Let's begin with the surface that the binder covered: a helical stretch mixing hydrophobic and acidic side chains, the strands beside it, and a charged tail. It belonged to a thioredoxin domain-containing protein from Prymnesium polylepis, and the binder was a nanobody.

The target sequence: MPSDYQAGANVLDLLDVVRWNAGNTIHRPHSSRVVEVVSAAGLEKLLAQNRLVLVAFTTRWCSRCLTLSAEFDAASALLAAANPPVVLGSVNIDDPLNRQLTTRFAILSFPVGKIFHRGRFVGDFMGGSEAHEIVAEMLTIRDDLQLAETIEFREKDEL

The starting nanobody: QVQLQESGGGLVQPGGSLRLSCAASGSTSSIAVMGWYRQVPGKERELVATILSGGLTDFADSARGRFTISRGNAKNTVYLQMNNLKPEDTAVYYCWSLQRGLSRAETWGQGTQVTVSS

The two are predicted to dock like this:
Amino acid sequence: MPSDYQAGANVLDLLDVVRWNAGNTIHRPHSSRVVEVVSAAGLEKLLAQNRLVLVAFTTRWCSRCLTLSAEFDAASALLAAANPPVVLGSVNIDDPLNRQLTTRFAILSFPVGKIFHRGRFVGDFMGGSEAHEIVAEMLTIRDDLQLAETIEFREKDEL
Amino acid sequence: QVQLQESGGGLVQPGGSLRLSCAASGSTSSIAVMGWYRQVPGKERELVATILSGGLTDFADSARGRFTISRGNAKNTVYLQMNNLKPEDTAVYYCWSLQRGLSRAETWGQGTQVTVSS
């Protein structure tokens, strides 16, 4: 399928759309850099591998979640290209392997964005929901966190 | 220029609670980070909690779960709520702030004493 994959990308995209509509397979545009989280262990891996992560928690019965998904796709490419990058992840709680995460993070409504820095939860995303708003807010947060880290590092060096 | 005014320190019994306040004035719109440090005499100053202008928070391990940090309605006042206080929390608590931009100006408050003893 490697050679046919390049020629048949539209067929594979259609198959992915069908699996997404079945609720356990998630399809995103090829330009998207959103990391789809499929288990609690997958979330831990994402957070361990990336310094700053915004994770959207969603469910398929939520119309605002569908709108946000498109905005995340668009924002993710811009944020992944940033230096240092910001990674966007998505957790669909309809998947049984993800359901325990709603209790762990006290999630009461959807969608909700949660921000993680150096593997720790640091707060909810409170910016606007359009891609350019998501990008702008996350880059501001990135810069502020870098500034705070600079002071933390300076204190250690004084020892 | 930013100025910081702390309040809320005092004497409390172990297991008690205190709420520290820090009011910022001056050029506050450029503040990126505010927070609290503490210092025990003879020891280095240590970070306790931070809050970004956007409301994100982080805590030292010794404070996590017992302390919360929040911002007032006008966003120029920061609170440190300290619960289940222990004798080892005894220190001078300093509010601090850090501005964005090339200056990256850092401002400290005068300090407020917190004493936890029976």

All structures and binding effects here were predicted by computer, and none was measured in a laboratory. Residues are numbered sequentially along each chain, not by an antibody scheme. Each trial added mutations to the best design so far, which we'll call the template.

## Trial 1: S53I and L56H

We start in CDR2, where Ser53 grazed target Asp144 and Leu56 lay against a hydrophobic patch of target Ile115, Val122, Gly123 and Ile141. With S53I and L56H, the design came out far behind in the prediction. No reliable pose emerged. A polar histidine may have suited the patch poorly, or isoleucine may have crowded position 53.

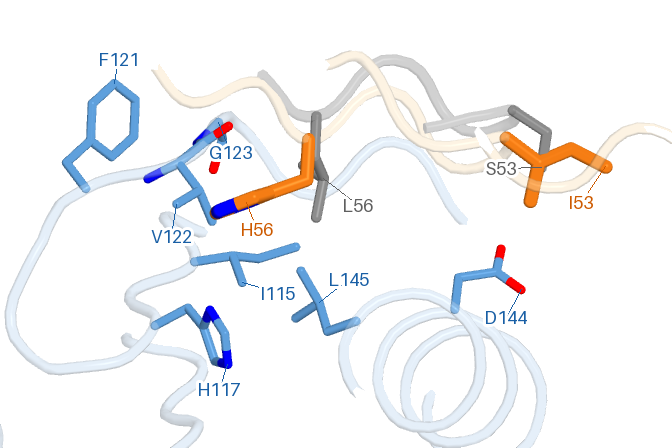
S53I and L56H overlaid on the template's pose near target Ile115, Val122 and Asp144, with old side chains gray, new ones orange and target residues blue. Here and below, any dashes link polar atoms that lie close in one sampled model; the description keeps to bonds found in a majority of the models.

## Trial 2: G54A

G54A added a methyl group to CDR2's Gly54, which had no steady target contact. The prediction put this variant far ahead, and it became the template. Ala54 rested on target Ile141, so the methyl probably buried more hydrophobic surface, and it may also have stiffened the loop.

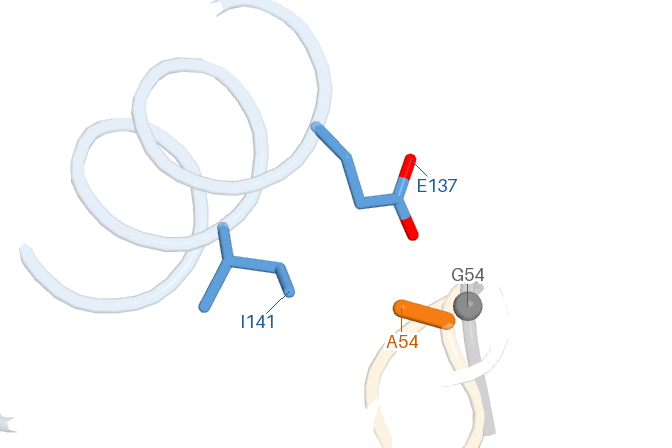
G54A beside target Glu137 and Ile141.

## Trial 3: S53A and Q99E

S53A removed the serine hydroxyl, by now hydrogen-bonded to target Asp144, while Q99E changed a CDR3 glutamine that brushed target Leu147. The pair came out ahead in the prediction, and both were kept. Ala53 and Glu99 only skimmed those same partners, so the contacts did not explain the gain.

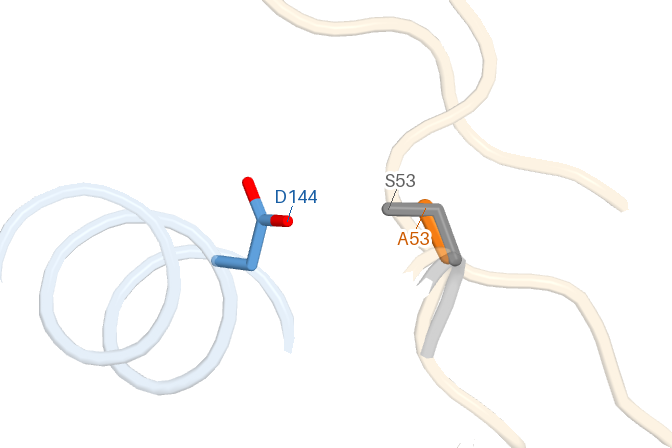
S53A beside target Asp144.

## Trial 4: A54G, D58N and A105T

In CDR2, Ala54 sat on target Ile141 and Asp58 formed a salt bridge with target Arg118; CDR3's Ala105 had no steady partner. Together, A54G, D58N and A105T fell far behind in the prediction. Gly54 merely grazed target Glu137, Asn58 grazed target Arg120, and Thr105 found no partner. Undoing the helpful alanine probably hurt, and losing the salt bridge may have added to the cost.

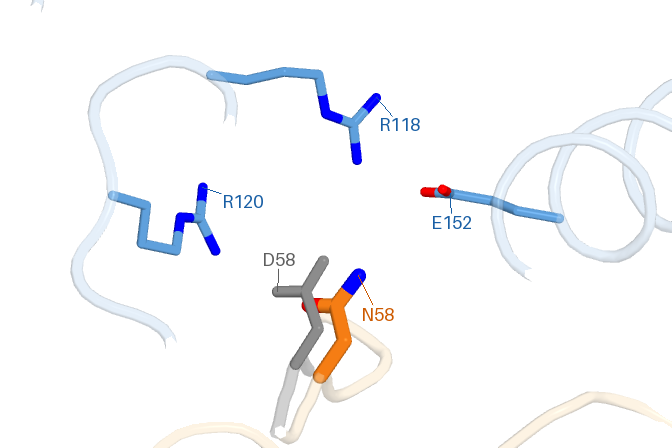
D58N near target Arg118, Arg120 and Glu152.

## Trial 5: L56I and L98R

L56I changed the leucine on the hydrophobic patch, and L98R replaced a CDR3 leucine lying against target Leu147 and Ile151. This design finished behind in the prediction. In a shifted pose, Ile56 touched target Val122 and Leu145, Arg98 kept only target Leu147, and binder Thr57 lost its backbone hydrogen bond to target Val122. Either isoleucine's different branching or a charge on hydrophobic surface could have been responsible.

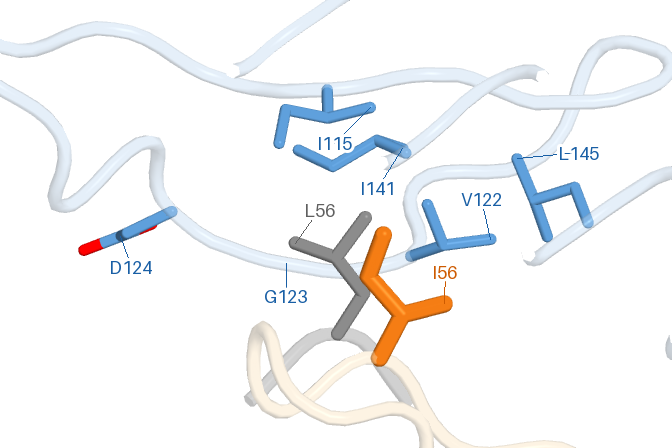
L56I among target Ile115, Val122, Ile141 and Leu145.

## Trial 6: L56F and D58E

L56F put an aromatic ring where Leu56 met the patch, and D58E lengthened the acid paired with target Arg118. In the prediction, the variant moved ahead, becoming the template. Phe56 kept the patch and added target Leu145, while Glu58 bridged to target Arg120, although binder Thr57 lost its backbone bond. Wider packing, longer reach or both may have helped.

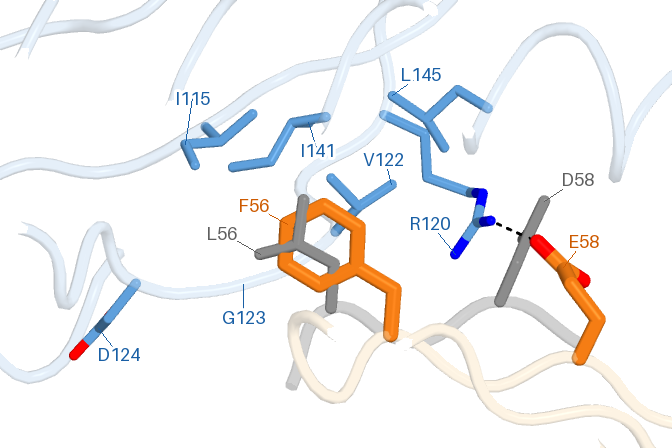
L56F and D58E with target Arg120, Val122, Ile141 and Leu145.

## Trial 7: L98I and R100Y

Over in CDR3, Leu98 touched target Leu147 and Ile151, and Arg100 made a salt bridge with target Asp144. L98I with R100Y left the design far behind in the prediction. It could not be placed on the target with confidence. Tyrosine lacks arginine's charge and isoleucine branches nearer the backbone, so either could have upset the fit on the helix.

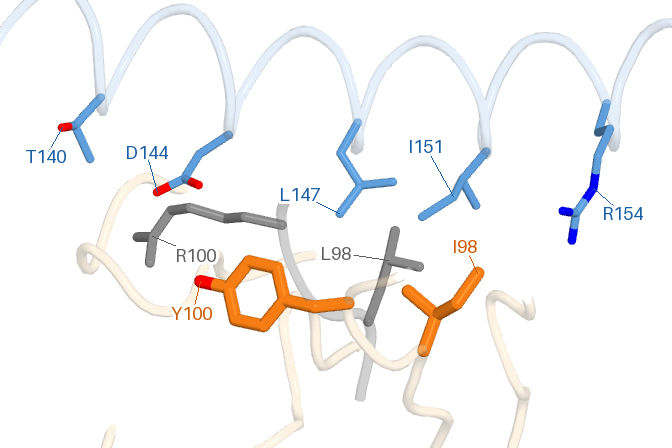
L98I and R100Y near target Asp144, Leu147 and Ile151.

## Trial 8: L98A

What about position 98 alone? L98A trimmed the leucine covering target Leu147 and Ile151, and the variant came out far behind in the prediction. Ala98 made no steady contact, and the pose moved, costing binder Tyr37 its hydrogen bonds to target Arg154 and Glu155. This single mutation suggested that Leu98 was a hydrophobic anchor.

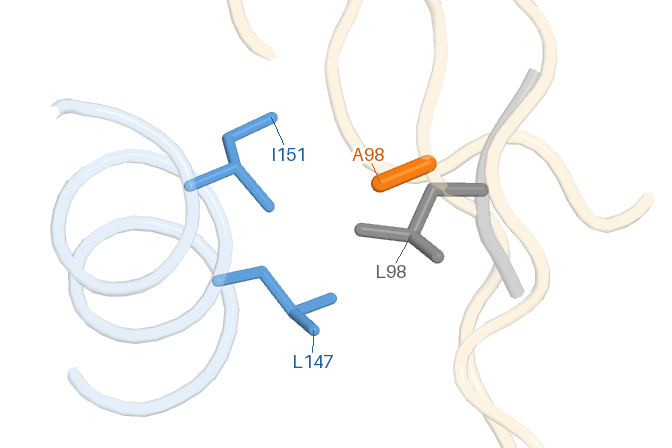
L98A facing target Leu147 and Ile151.

## Trial 9: V33T and R104N

CDR1's Val33 lightly touched target Asp144 and Ala148, while CDR3's Arg104 leaned on target Leu147. The prediction placed V33T with R104N far behind. There was no dependable pose to inspect. Both mutations reduced the nonpolar surface offered to the helix, a possible cause, but their effects could not be separated.

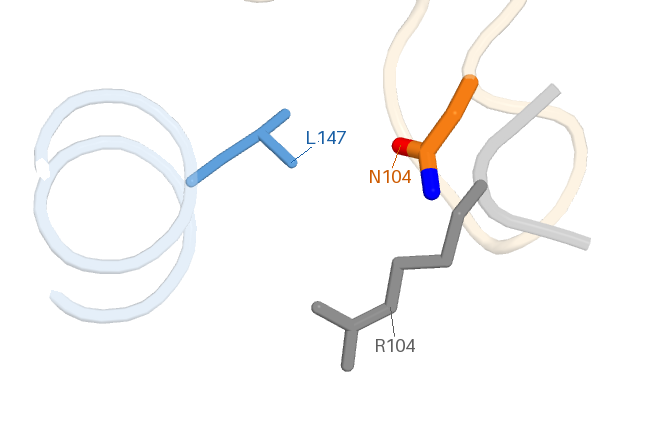
R104N beside target Leu147.

## Trial 10: F56Y and R104K

F56Y added a hydroxyl to the ring on the patch, and R104K exchanged the arginine on target Leu147 for lysine. The result was about level in the prediction, so the template stayed. Tyr56 kept the patch and hydrogen-bonded to target Glu137 and the backbone of target Met126; Lys104 still touched target Leu147. The pose shifted and contacts with the tail were rearranged, perhaps offsetting the new bonds.

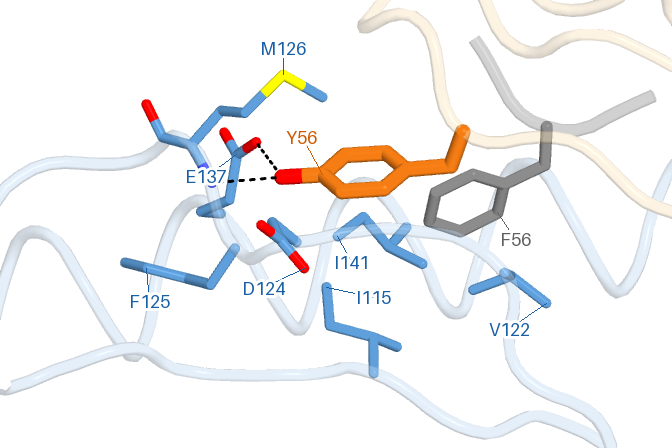
F56Y with target Val122, Met126, Glu137 and Ile141.

## Trial 11: F56L, R104E and A105S

F56L replaced the ring on the patch, R104E reversed the charge lying on target Leu147, and A105S changed an alanine without a steady partner. The trio came out roughly even in the prediction and was not kept. The pose moved, Leu56 held the patch without target Leu145, and neither Glu104 nor Ser105 made steady contact. Apparently neither Phe56 nor Arg104 was essential.

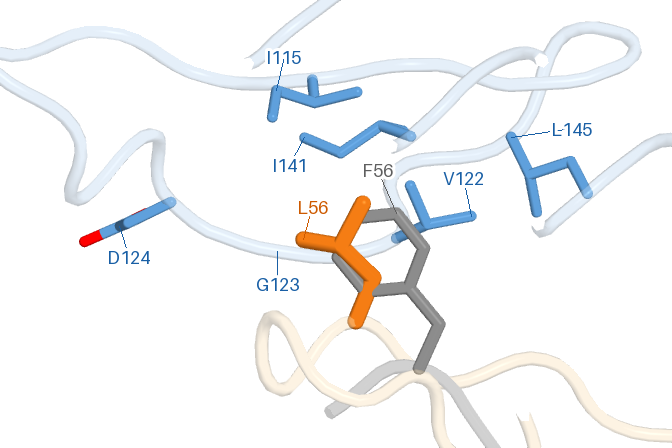
F56L among target Ile115, Val122, Ile141 and Leu145.

## Trial 12: E58L, L98F and E106Y

Binder Glu58 paired with target Arg120, CDR3's Glu106 paired with target Arg154, and Leu98 covered target Leu147 and Ile151. With E58L, L98F and E106Y, the design dropped far behind in the prediction. Its pose was uncertain. The acids behind those salt bridges were gone, and phenylalanine may have been too bulky for the anchor site, but no one mutation could be blamed.

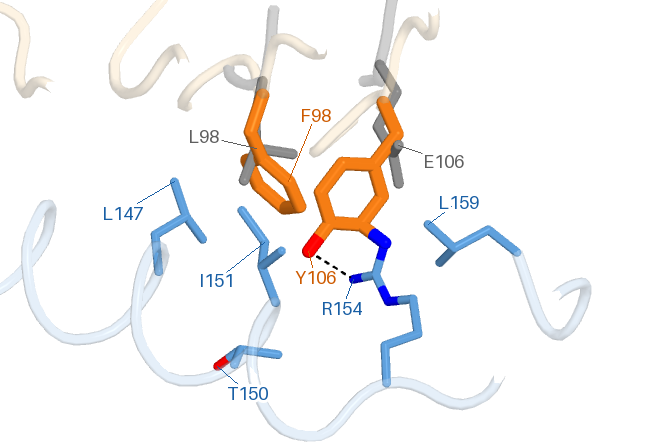
L98F and E106Y near target Leu147, Ile151 and Arg154.

## Trial 13: L52I, F56L and E106W

L52I changed a CDR2 leucine on target Asp144 and Leu145, F56L removed the ring from the patch, and E106W replaced the acid paired with target Arg154. This combination pulled ahead in the prediction and became the template. Ile52 additionally reached target Ile141, Leu56 held the patch, and Trp106 spread over target Ile151, Arg154 and Glu158. As the pose shifted, binder Val33 settled on target Leu147 and Ala148, and binder Thr57 regained its backbone bond. Broader packing plausibly outweighed the lost polar contacts.

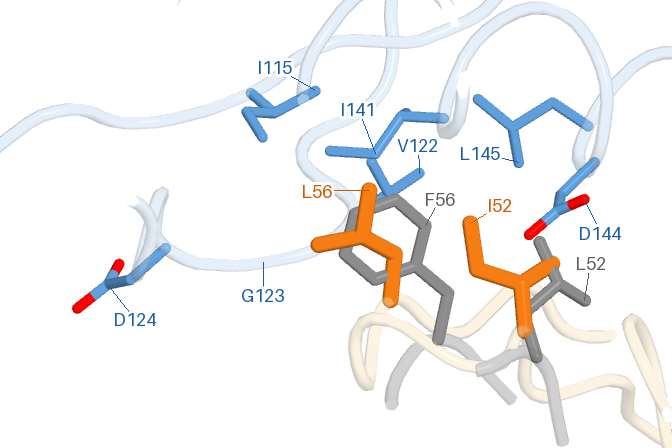
L52I and F56L with target Val122, Ile141, Asp144 and Leu145.

## Trial 14: I52A and E99A

Binder Ile52 touched target Ile141, Asp144 and Leu145, whereas Glu99 only brushed target Leu147. I52A with E99A landed far behind in the prediction. Ala52 scarcely reached target Leu145, Ala99 still brushed target Leu147, and binder Val33 and Leu98 lost some packing on the helix. Lost bulk at position 52 seemed the likelier cause, though it was not isolated.

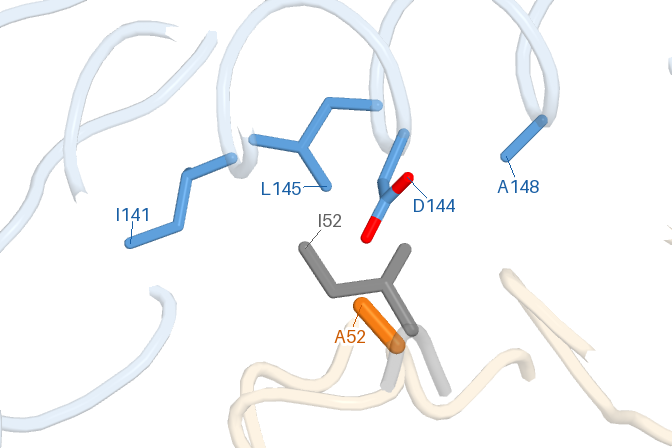
I52A facing target Ile141, Asp144 and Leu145.

## Trial 15: I52L and W106E

I52L and W106E restored starting residues where Ile52 met the helix and Trp106 covered target Ile151, Arg154 and Glu158. The reversal came out behind in the prediction. Leu52 lost target Ile141, while Glu106 touched target Ile151 and regained the salt bridge to target Arg154. This supported isoleucine and tryptophan as a pair, probably for their wider packing.

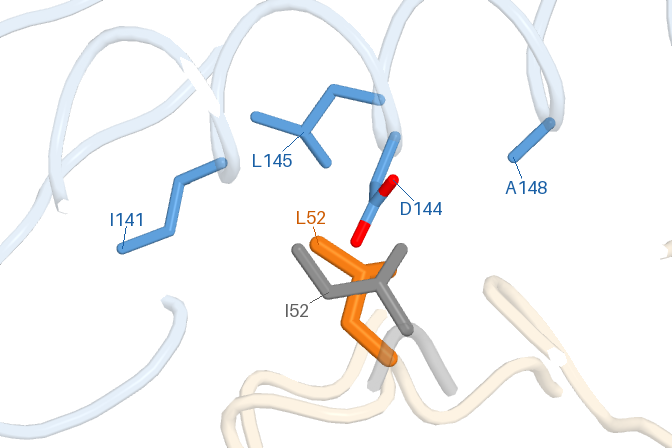
I52L near target Ile141, Asp144 and Leu145.

## Trial 16: I52N

I52N alone put an amide in place of the isoleucine on target Ile141, Asp144 and Leu145. In the prediction, it trailed far behind. No trustworthy pose was found. Asparagine is polar and somewhat smaller, so this site probably needed hydrophobic bulk.

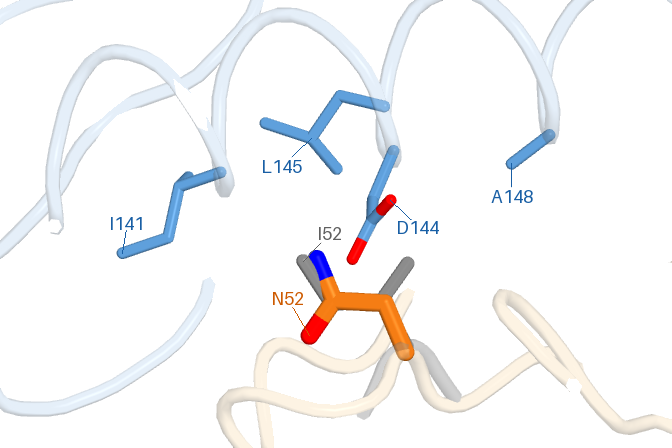
I52N overlaid on the template's pose beside target Ile141, Asp144 and Leu145.

## Trial 17: A54N and L56Y

A54N replaced the alanine on target Ile141, and L56Y the leucine on the patch. The variant ended far behind in the prediction. Asn54 traded that packing for a hydrogen bond to target Glu137, while Tyr56 kept the patch and bonded to the backbone of target Asp124 and Met126. Since Tyr56 had been tolerated in trial 10, on a different template, Asn54 was the likelier culprit.

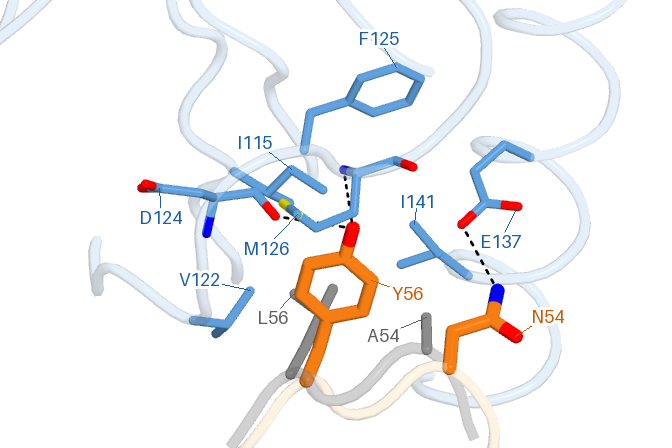
A54N and L56Y with target Asp124, Met126, Glu137 and Ile141.

## What the predictions favored

The best design came from trial 13. Carrying L52I, S53A, G54A, D58E, Q99E and E106W, it came out far ahead of the start in the prediction, with a confidently modelled interface.

Its sequence: QVQLQESGGGLVQPGGSLRLSCAASGSTSSIAVMGWYRQVPGKERELVATIIAAGLTEFADSARGRFTISRGNAKNTVYLQMNNLKPEDTAVYYCWSLERGLSRAWTWGQGTQVTVSS

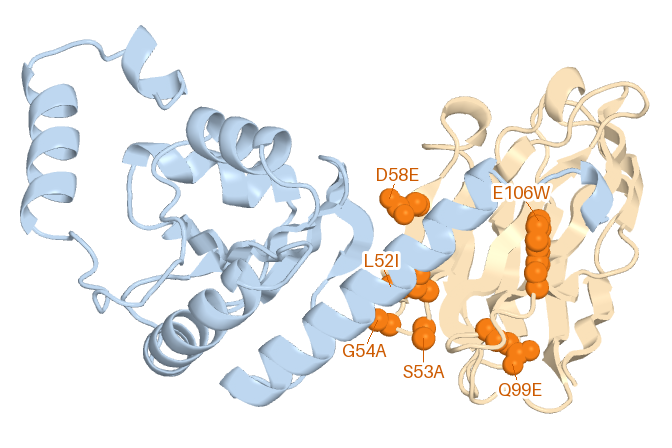
The whole final complex, with the target pale blue, the binder pale orange and side chains that differ from the start as orange spheres.

So what did this target want? Above all, the predictions favored well-fitted hydrophobic side chains: isoleucine at binder position 52 and alanine at 54 against target Ile141, leucine or phenylalanine at 56 on the patch, and leucine at 98 on target Leu147 and Ile151. Tryptophan at 106, favored together with Ile52, extended that packing toward the tail.

Around this core, the favored design placed complementary charges, with binder Arg100 on target Asp144 and binder Glu58 now on target His117 and Arg118. Position 104 accepted either charge in the combinations tried.

The predictions argued against shrinking positions 52 or 98, making 52 polar, or returning 54 to glycine. Nor did they favor designs that gained hydrogen bonds while giving up hydrophobic packing on the helix.